Antibody Fv variants against a cupin type-2 domain-containing protein

The target was a cupin type-2 domain-containing protein, or possibly one domain of it. The site spanned several beta strands, neighbouring loops rich in acidic residues, and the C-terminal tail.

Target sequence: MKVIHPQDAQFFMDGPEVCRQYIATEKITFGTSTLLPGQTGGTDPGHGEGHEIFYCSRGHVAVFNRDSEKYYELREGDILLIEEGEPHQISNIGTETAVITWSCAPHA

Starting Fv: VH: QVQLQESGPGLVKPSQTLSLTCSFSGFSSRNLSMAAGWIRQPSGKGLEWLAHIFLDDVKRYNPSLKSRLTISKDTSKNQVSLKITSVTAADTAVYFCAHGIPKKKRFDYWGQGTLVTVSS VL: DIQMTQSTSSLSASVGDRVTITCRASQSISKYLNWYQQKPGKAVKLLIYYADVLQSGVPSRFSGSGSGTDYTLTISSLQQEDFATYFCQQSKSKPWTFGQGTKLEIK

This is the structural model for those sequences.
Amino acid sequence: MKVIHPQDAQFFMDGPEVCRQYIATEKITFGTSTLLPGQTGGTDPGHGEGHEIFYCSRGHVAVFNRDSEKYYELREGDILLIEEGEPHQISNIGTETAVITWSCAPHA
Amino acid sequence: QVQLQESGPGLVKPSQTLSLTCSFSGFSSRNLSMAAGWIRQPSGKGLEWLAHIFLDDVKRYNPSLKSRLTISKDTSKNQVSLKITSVTAADTAVYFCAHGIPKKKRFDYWGQGTLVTVSS
Amino acid sequence: DIQMTQSTSSLSASVGDRVTITCRASQSISKYLNWYQQKPGKAVKLLIYYADVLQSGVPSRFSGSGSGTDYTLTISSLQQEDFATYFCQQSKSKPWTFGQGTKLEIK
Repeated sequence: MKVIHPQDAQFFMDGPEVCRQYIATEKITFGTSTLLPGQTGGTDPGHGEGHEIFYCSRGHVAVFNRDSEKYYELREGDILLIEEGEPHQISNIGTETAVITWSCAPHA
Repeated sequence: QVQLQESGPGLVKPSQTLSLTCSFSGFSSRNLSMAAGWIRQPSGKGLEWLAHIFLDDVKRYNPSLKSRLTISKDTSKNQVSLKITSVTAADTAVYFCAHGIPKKKRFDYWGQGTLVTVSS
Repeated sequence: DIQMTQSTSSLSASVGDRVTITCRASQSISKYLNWYQQKPGKAVKLLIYYADVLQSGVPSRFSGSGSGTDYTLTISSLQQEDFATYFCQQSKSKPWTFGQGTKLEIK
């Protein structure tokens, strides 16, 4: 087993969304996304062979499914199950910094 | 913005190993993501995906070429490399590297390409 | 392997025209389809991903559509800088494959 610290995570941007990937193995990914108030990230087209979970670690977000045209609100502590092939886009609809913890299995 | 630059030998003799390097620059993050793919374009033909290296060094290869390809990265040099063994004239092409997070299923940024000619 | 076919290899059009470029997959790719622009001497540019999502910084005259096996890229009012070759690419399954390209020539 090993500990992975935030400063050791792989960093990338998706528009204004700050992404940190801590784990990416053949079996699982794990990371976080950070958005400032009013920011909207890019569209993720979904994972056709697996599921993704969003856990709202902080703040208040809306997750948009472009195919169904539906929004799903998450507050701190809420979990969203994203099934195979479901596209998703995160918007911070709250007044504080939002943090979404995400995991996808298996690896895309 | 992330910038990618390919470098290669220009000319390679048949049966030799072709080595290509993609250099990442133009980004200030100490933990820059170096997820990258290699794509080639023979003269007057379409694009062919060759290989992709993930953030965690997981590697994927085009099955038709897998036995001849090796992708690797060197974080200390901000480089991703591709080797193609036993080259023939069919490997003559412009070679591109491109940055893309595999989860996003697209290549966001590309280099300008480098021409490699396989000839005696 | 999923084959991507762009039935038209070259198109000529005038500035201001509406241009449509088509791409067909050999099997359903569930909107995992990207469009790229290639200009001579320049890096390839991503235009559209997930069939119809416009990449940041790309002019709104570009749009994409389609589902299943049939996809289109549309330029609503052609500009001089749009002279380029356009490629579709599927990301449904590996190996990720590209169409052979459509060269757009401006008269």

None of these antibodies was made or assayed; all structures and binding effects are predictions. Antibody residues are marked HC (heavy chain) or LC (light chain), unmarked residues belong to the target, and numbering is sequential along each chain. Each candidate was built on and compared with the reference, meaning the best design so far.

The first candidate carried LC Y49L, at a framework tyrosine that lay against T43 and hydrogen-bonded to its backbone. The swap was predicted to weaken binding. No reliable pose emerged, but leucine cannot supply that hydrogen bond, a plausible reason for the loss.

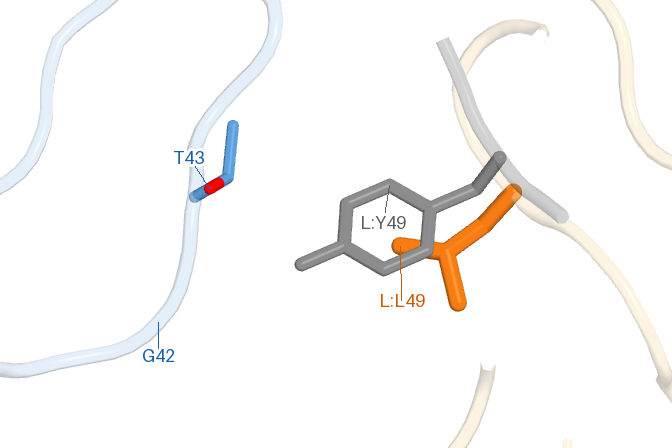
LC Y49L beside G42 and T43, with the old side chain gray, the new one orange and target residues blue. Dashes in these pictures mark polar contacts in a single prediction; the description keeps to bonds found in a majority of the models.

Next came HC K104T + LC Y50V. The CDR-H3 lysine had formed salt bridges with D14 and D44, while the CDR-L2 tyrosine touched P45 and P87 and hydrogen-bonded to D67. This candidate was predicted to bind far more weakly, and its placement was uncertain. Losing either the charge or the aromatic ring could have been responsible.

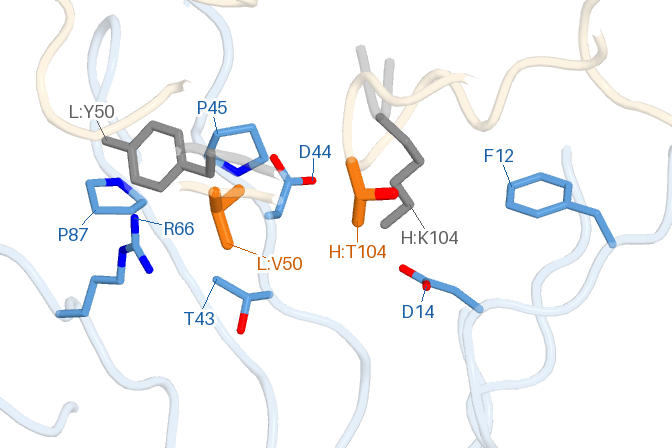
HC K104T + LC Y50V, with target residues including D14, D44, P45 and P87.

In CDR-L1, LC Y32L replaced a tyrosine that rested on P45 and G46 and hydrogen-bonded to the backbones of G46 and G48. It was predicted to strengthen binding and became the reference. Leucine kept only P45, but HC F54 now reached A108 and HC K103 reached C104. Perhaps the smaller side chain let the heavy chain settle closer.

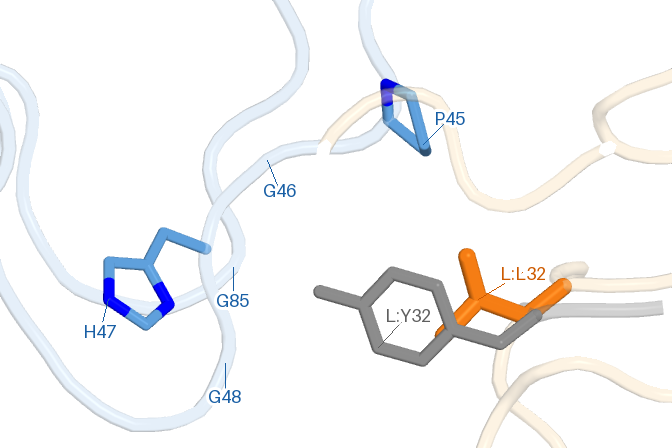
LC Y32L beside P45, G46, H47 and G48.

HC S33K + HC I101L altered two residues that leaned on F12, one in CDR-H1 and one in CDR-H3; the serine also shared a backbone hydrogen bond with F11. The pair was predicted to be severely damaging. There was no trustworthy pose to explain why, though a buried charge or altered branching beside F12 might have fitted poorly.

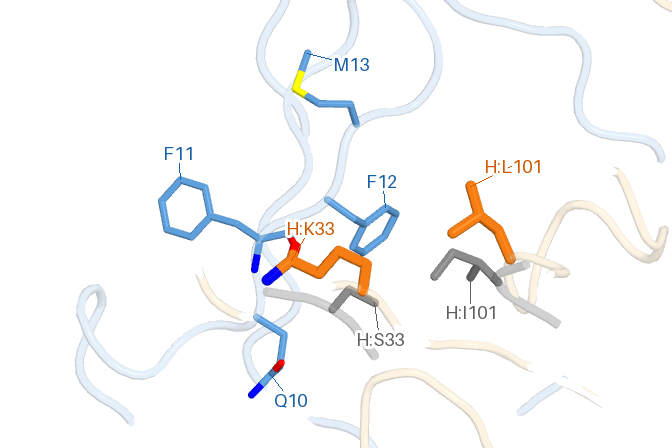
HC S33K + HC I101L, with target residues Q10 through M13.

The following candidate was HC L32Y + HC D56W. The CDR-H1 leucine had only grazed F11, and the CDR-H2 aspartate sat against A24. Predicted to bind more tightly, this design took over as the reference. The tyrosine covered F11 and F12, and the tryptophan spread over I4, I23, A24 and T25. Both rings probably buried more nonpolar surface, although their contributions were not separated.

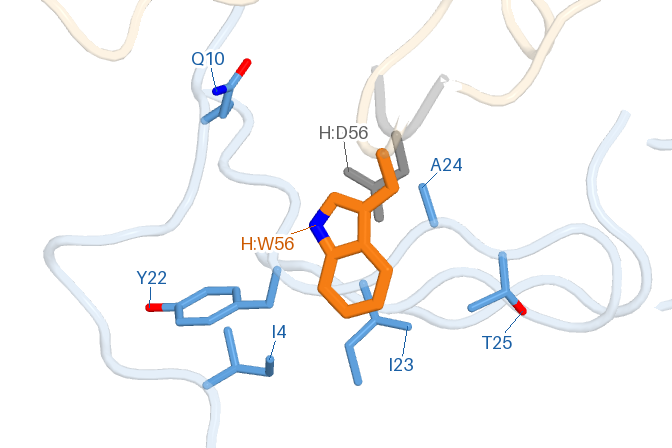
HC D56W among I4, I23, A24 and T25.

HC Y32I then exchanged the new tyrosine on F11 and F12 for a branched aliphatic residue. The swap was predicted to be tolerated, with no gain, so the tyrosine stayed. Isoleucine touched only F11, suggesting that neither the ring nor its F12 contact was essential here.

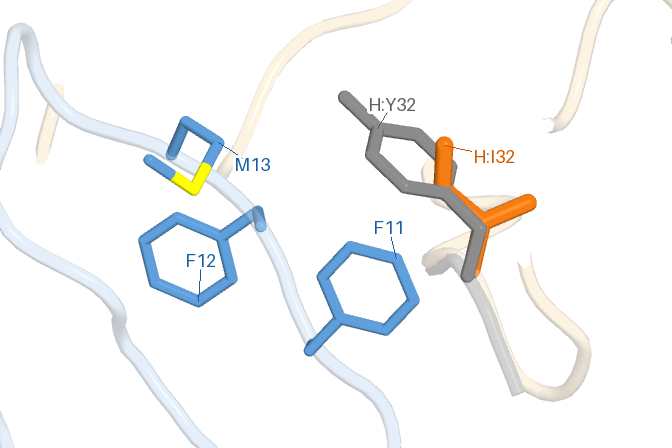
HC Y32I next to F11, F12 and M13.

In CDR-H2, HC F54W enlarged a ring that lay against H107. Binding was predicted to weaken. Tryptophan kept H107, added A24 and T29, and hydrogen-bonded to Q21, but HC R60 lost its hydrogen bond to the A108 backbone. The extra bulk may have cost more nearby than it gained locally.

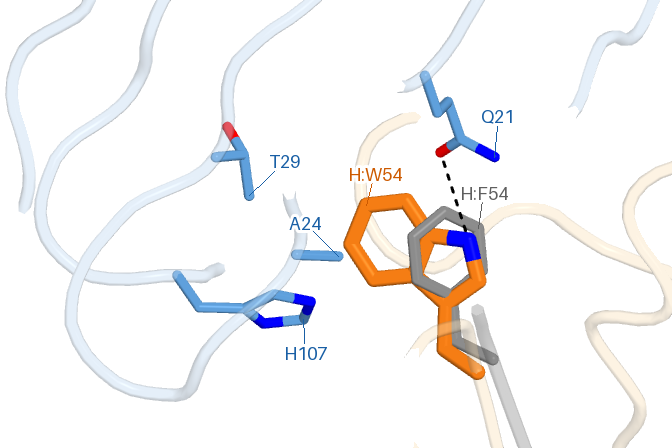
HC F54W with Q21, A24, T29 and H107.

HC K103N removed a CDR-H3 lysine that formed salt bridges with D44 and E52 and touched C104. Predicted binding was about unchanged, and the reference stood. Asparagine merely brushed Q21, H107 and A108, while HC I101 picked up D14 and HC P102 traded H107 for F12. That repacking may have offset the missing salt bridges.

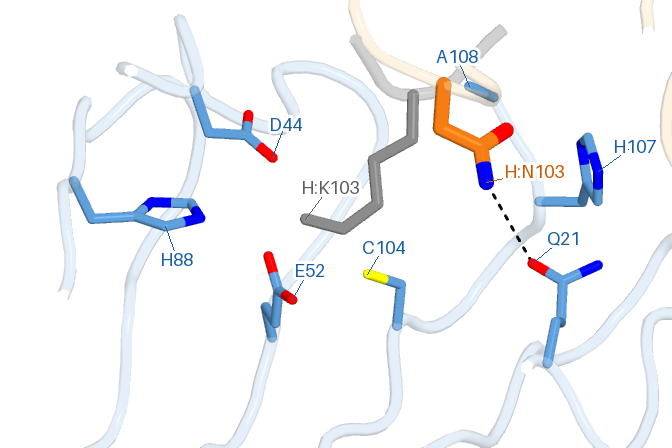
HC K103N, with target residues including Q21, D44, E52 and C104.

Back in CDR-H2, HC L55Y replaced a leucine nestled among Q10, Q21 and A24. This candidate was predicted to bind more weakly. Tyrosine found a hydrogen bond to the D8 backbone but gave up Q21, and the contacts of HC V58 with H107 and HC R60 with A108 disappeared. The larger ring probably disturbed the loop's hold on the target's tail.

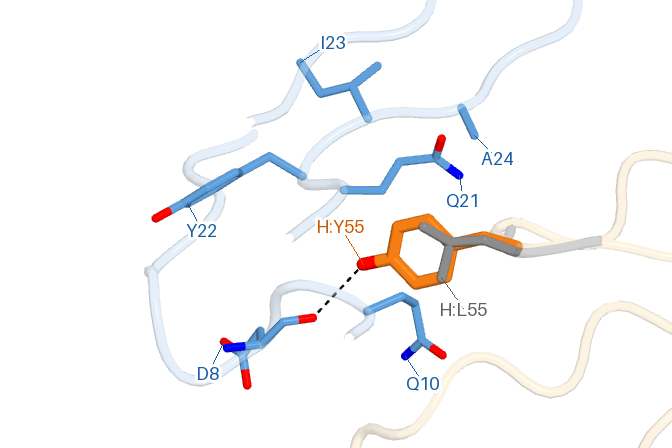
HC L55Y near D8, Q10, Q21 and A24.

HC K104V changed only the lysine that bridged D14 and D44. It was predicted to be highly damaging. Valine still touched D44 and P45 but could pair with neither carboxylate, which suggested that this acidic spot needed a positive charge more than it needed packing.

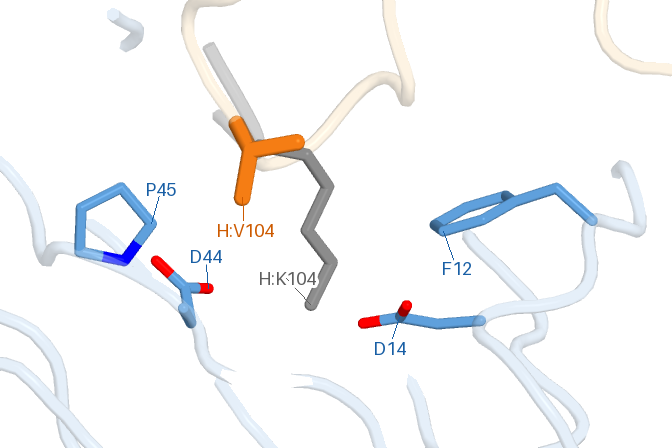
HC K104V with F12, D14, D44 and P45.

HC V58L lengthened a CDR-H2 side chain in contact with T25 and H107. The change was predicted to be tolerated but brought no advantage and was not kept. Leucine held on to H107 and traded T25 for E26, apparently an even exchange.

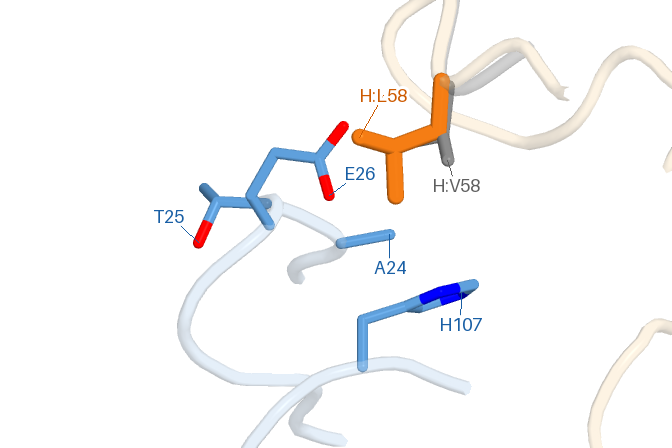
HC V58L beside A24, T25, E26 and H107.

HC S33L revisited the serine that touched F12 and paired with the F11 backbone. Predicted binding hardly moved, so serine remained. Leucine preserved the backbone hydrogen bond and contacted Q10, F12 and Q21. There seemed to be room for a larger uncharged side chain, but little reward for filling it.

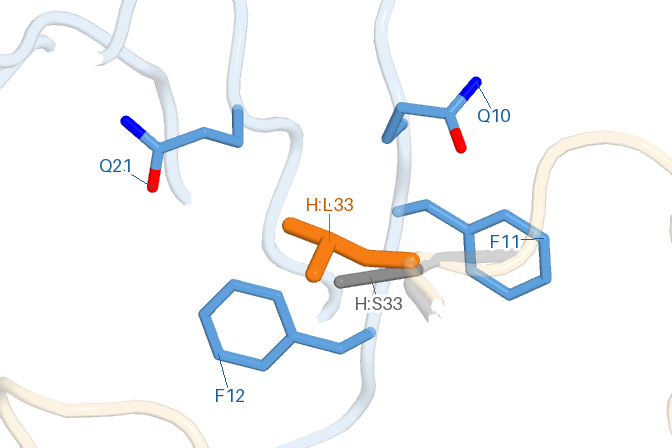
HC S33L with Q10, F11, F12 and Q21.

LC Y50H put a smaller, more polar ring in place of the tyrosine that lay across P45, R66, D67 and P87 and hydrogen-bonded to D67. The swap was predicted to weaken binding sharply. The complex could not be modelled with confidence, but histidine may have been too short to cover both prolines and still reach D67.

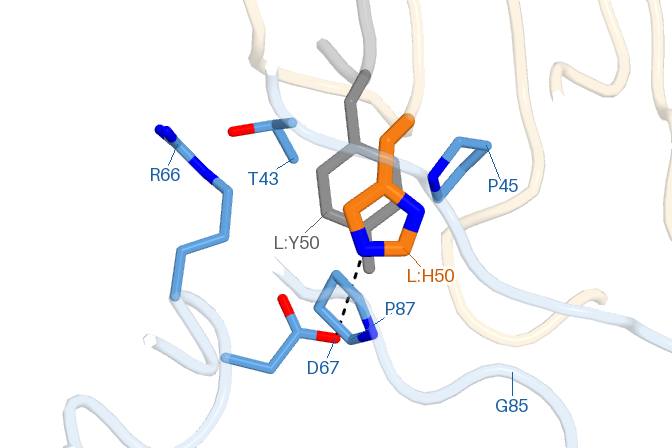
LC Y50H among P45, R66, D67 and P87.

HC F54T + LC V53H changed the phenylalanine on H107 together with a CDR-L2 valine that touched T43 and R66. Much weaker binding was predicted, with no dependable pose. The lost ring, crowding by histidine near R66, or both could have been the cause.

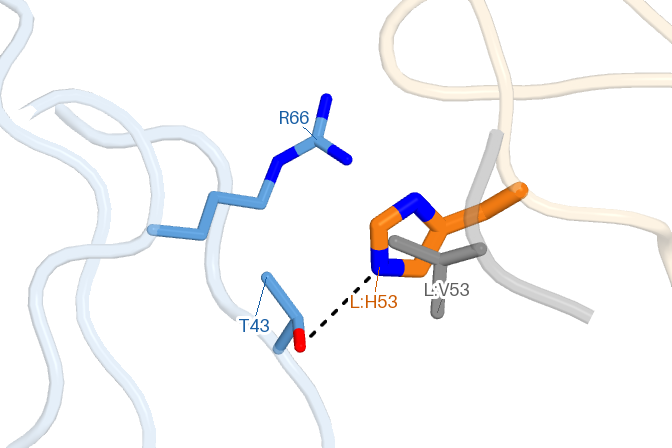
LC V53H beside T43 and R66.

HC A35D introduced a carboxylate at a CDR-H1 alanine that had no consistent contact with the target. It was predicted to be advantageous and was carried into the reference. Aspartate hydrogen-bonded to Q21, as HC S33 now did too, and HC L55 extended onto Y22 and I23. A small polar network around Q21 probably helped seat both loops.

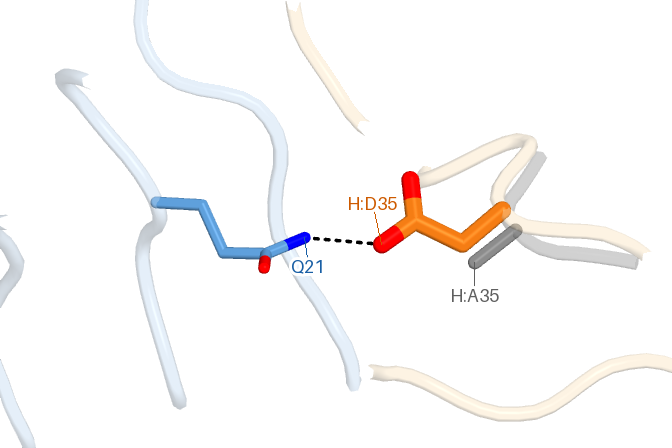
HC A35D and target Q21.

HC K103Y + HC D108G altered two CDR-H3 residues: the lysine bridging D44 and E52 and touching W102, and an aspartate resting on F12. The combination was predicted to be strongly damaging. Tyrosine hydrogen-bonded to Q21 and H107, glycine made no lasting contact, and HC S33 and HC D35 both lost their bonds to Q21. Since asparagine had earlier been tolerated in place of this lysine, competition for Q21 or a loop loosened by glycine seemed likelier causes than the lost salt bridges alone.

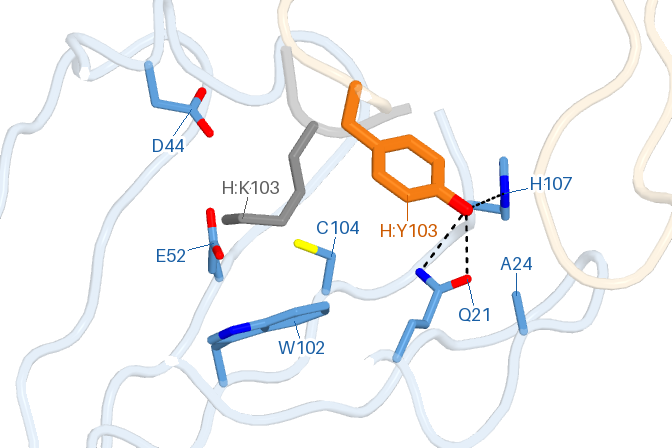
HC K103Y, with target residues including Q21, D44, E52, W102 and H107.

The best design overall carried LC Y32L + HC L32Y + HC D56W + HC A35D. It was predicted to bind far more tightly than the starting Fv, and its interface was modelled with confidence.

Final Fv: VH: QVQLQESGPGLVKPSQTLSLTCSFSGFSSRNYSMDAGWIRQPSGKGLEWLAHIFLWDVKRYNPSLKSRLTISKDTSKNQVSLKITSVTAADTAVYFCAHGIPKKKRFDYWGQGTLVTVSS VL: DIQMTQSTSSLSASVGDRVTITCRASQSISKLLNWYQQKPGKAVKLLIYYADVLQSGVPSRFSGSGSGTDYTLTISSLQQEDFATYFCQQSKSKPWTFGQGTKLEIK

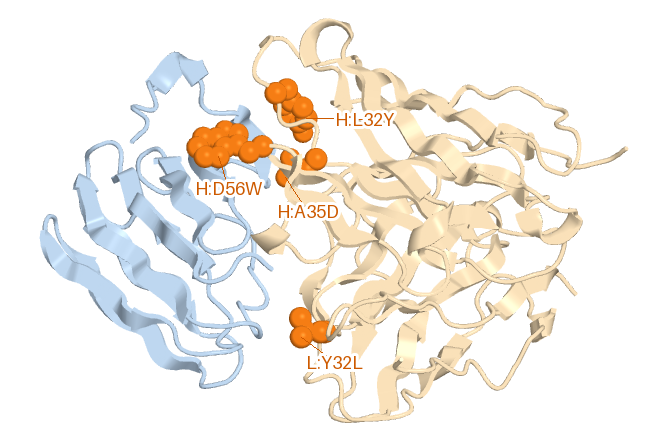
The final complex, with the target pale blue, the antibody pale orange and side chains that differ from the start as orange spheres.

Against the target's strands, the predictions favored nonpolar packing around a few hydrogen bonds. HC N31 and HC S33 paired with the F11 backbone, and aspartate at HC 35 engaged Q21. Tryptophan at HC 56 covered I4 and I23 through T25, with either tyrosine or isoleucine at HC 32. Against the loops, they favored lysine at HC 104 between D14 and D44, tyrosines at LC 49 and LC 50 for T43 and the P45, D67 and P87 patch, and leucine over tyrosine at LC 32. Salt bridges from HC R60, HC R106, LC K31 and LC D52 were present in both the starting and final models, but those residues were never varied.

There was some latitude for leucine at HC 33 or HC 58 and for asparagine at HC 103. The predictions argued against removing the charge at HC 104, shrinking LC Y49 or LC Y50, and enlarging HC F54 or HC L55, where bigger rings gained a hydrogen bond but lost contacts with the target's tail.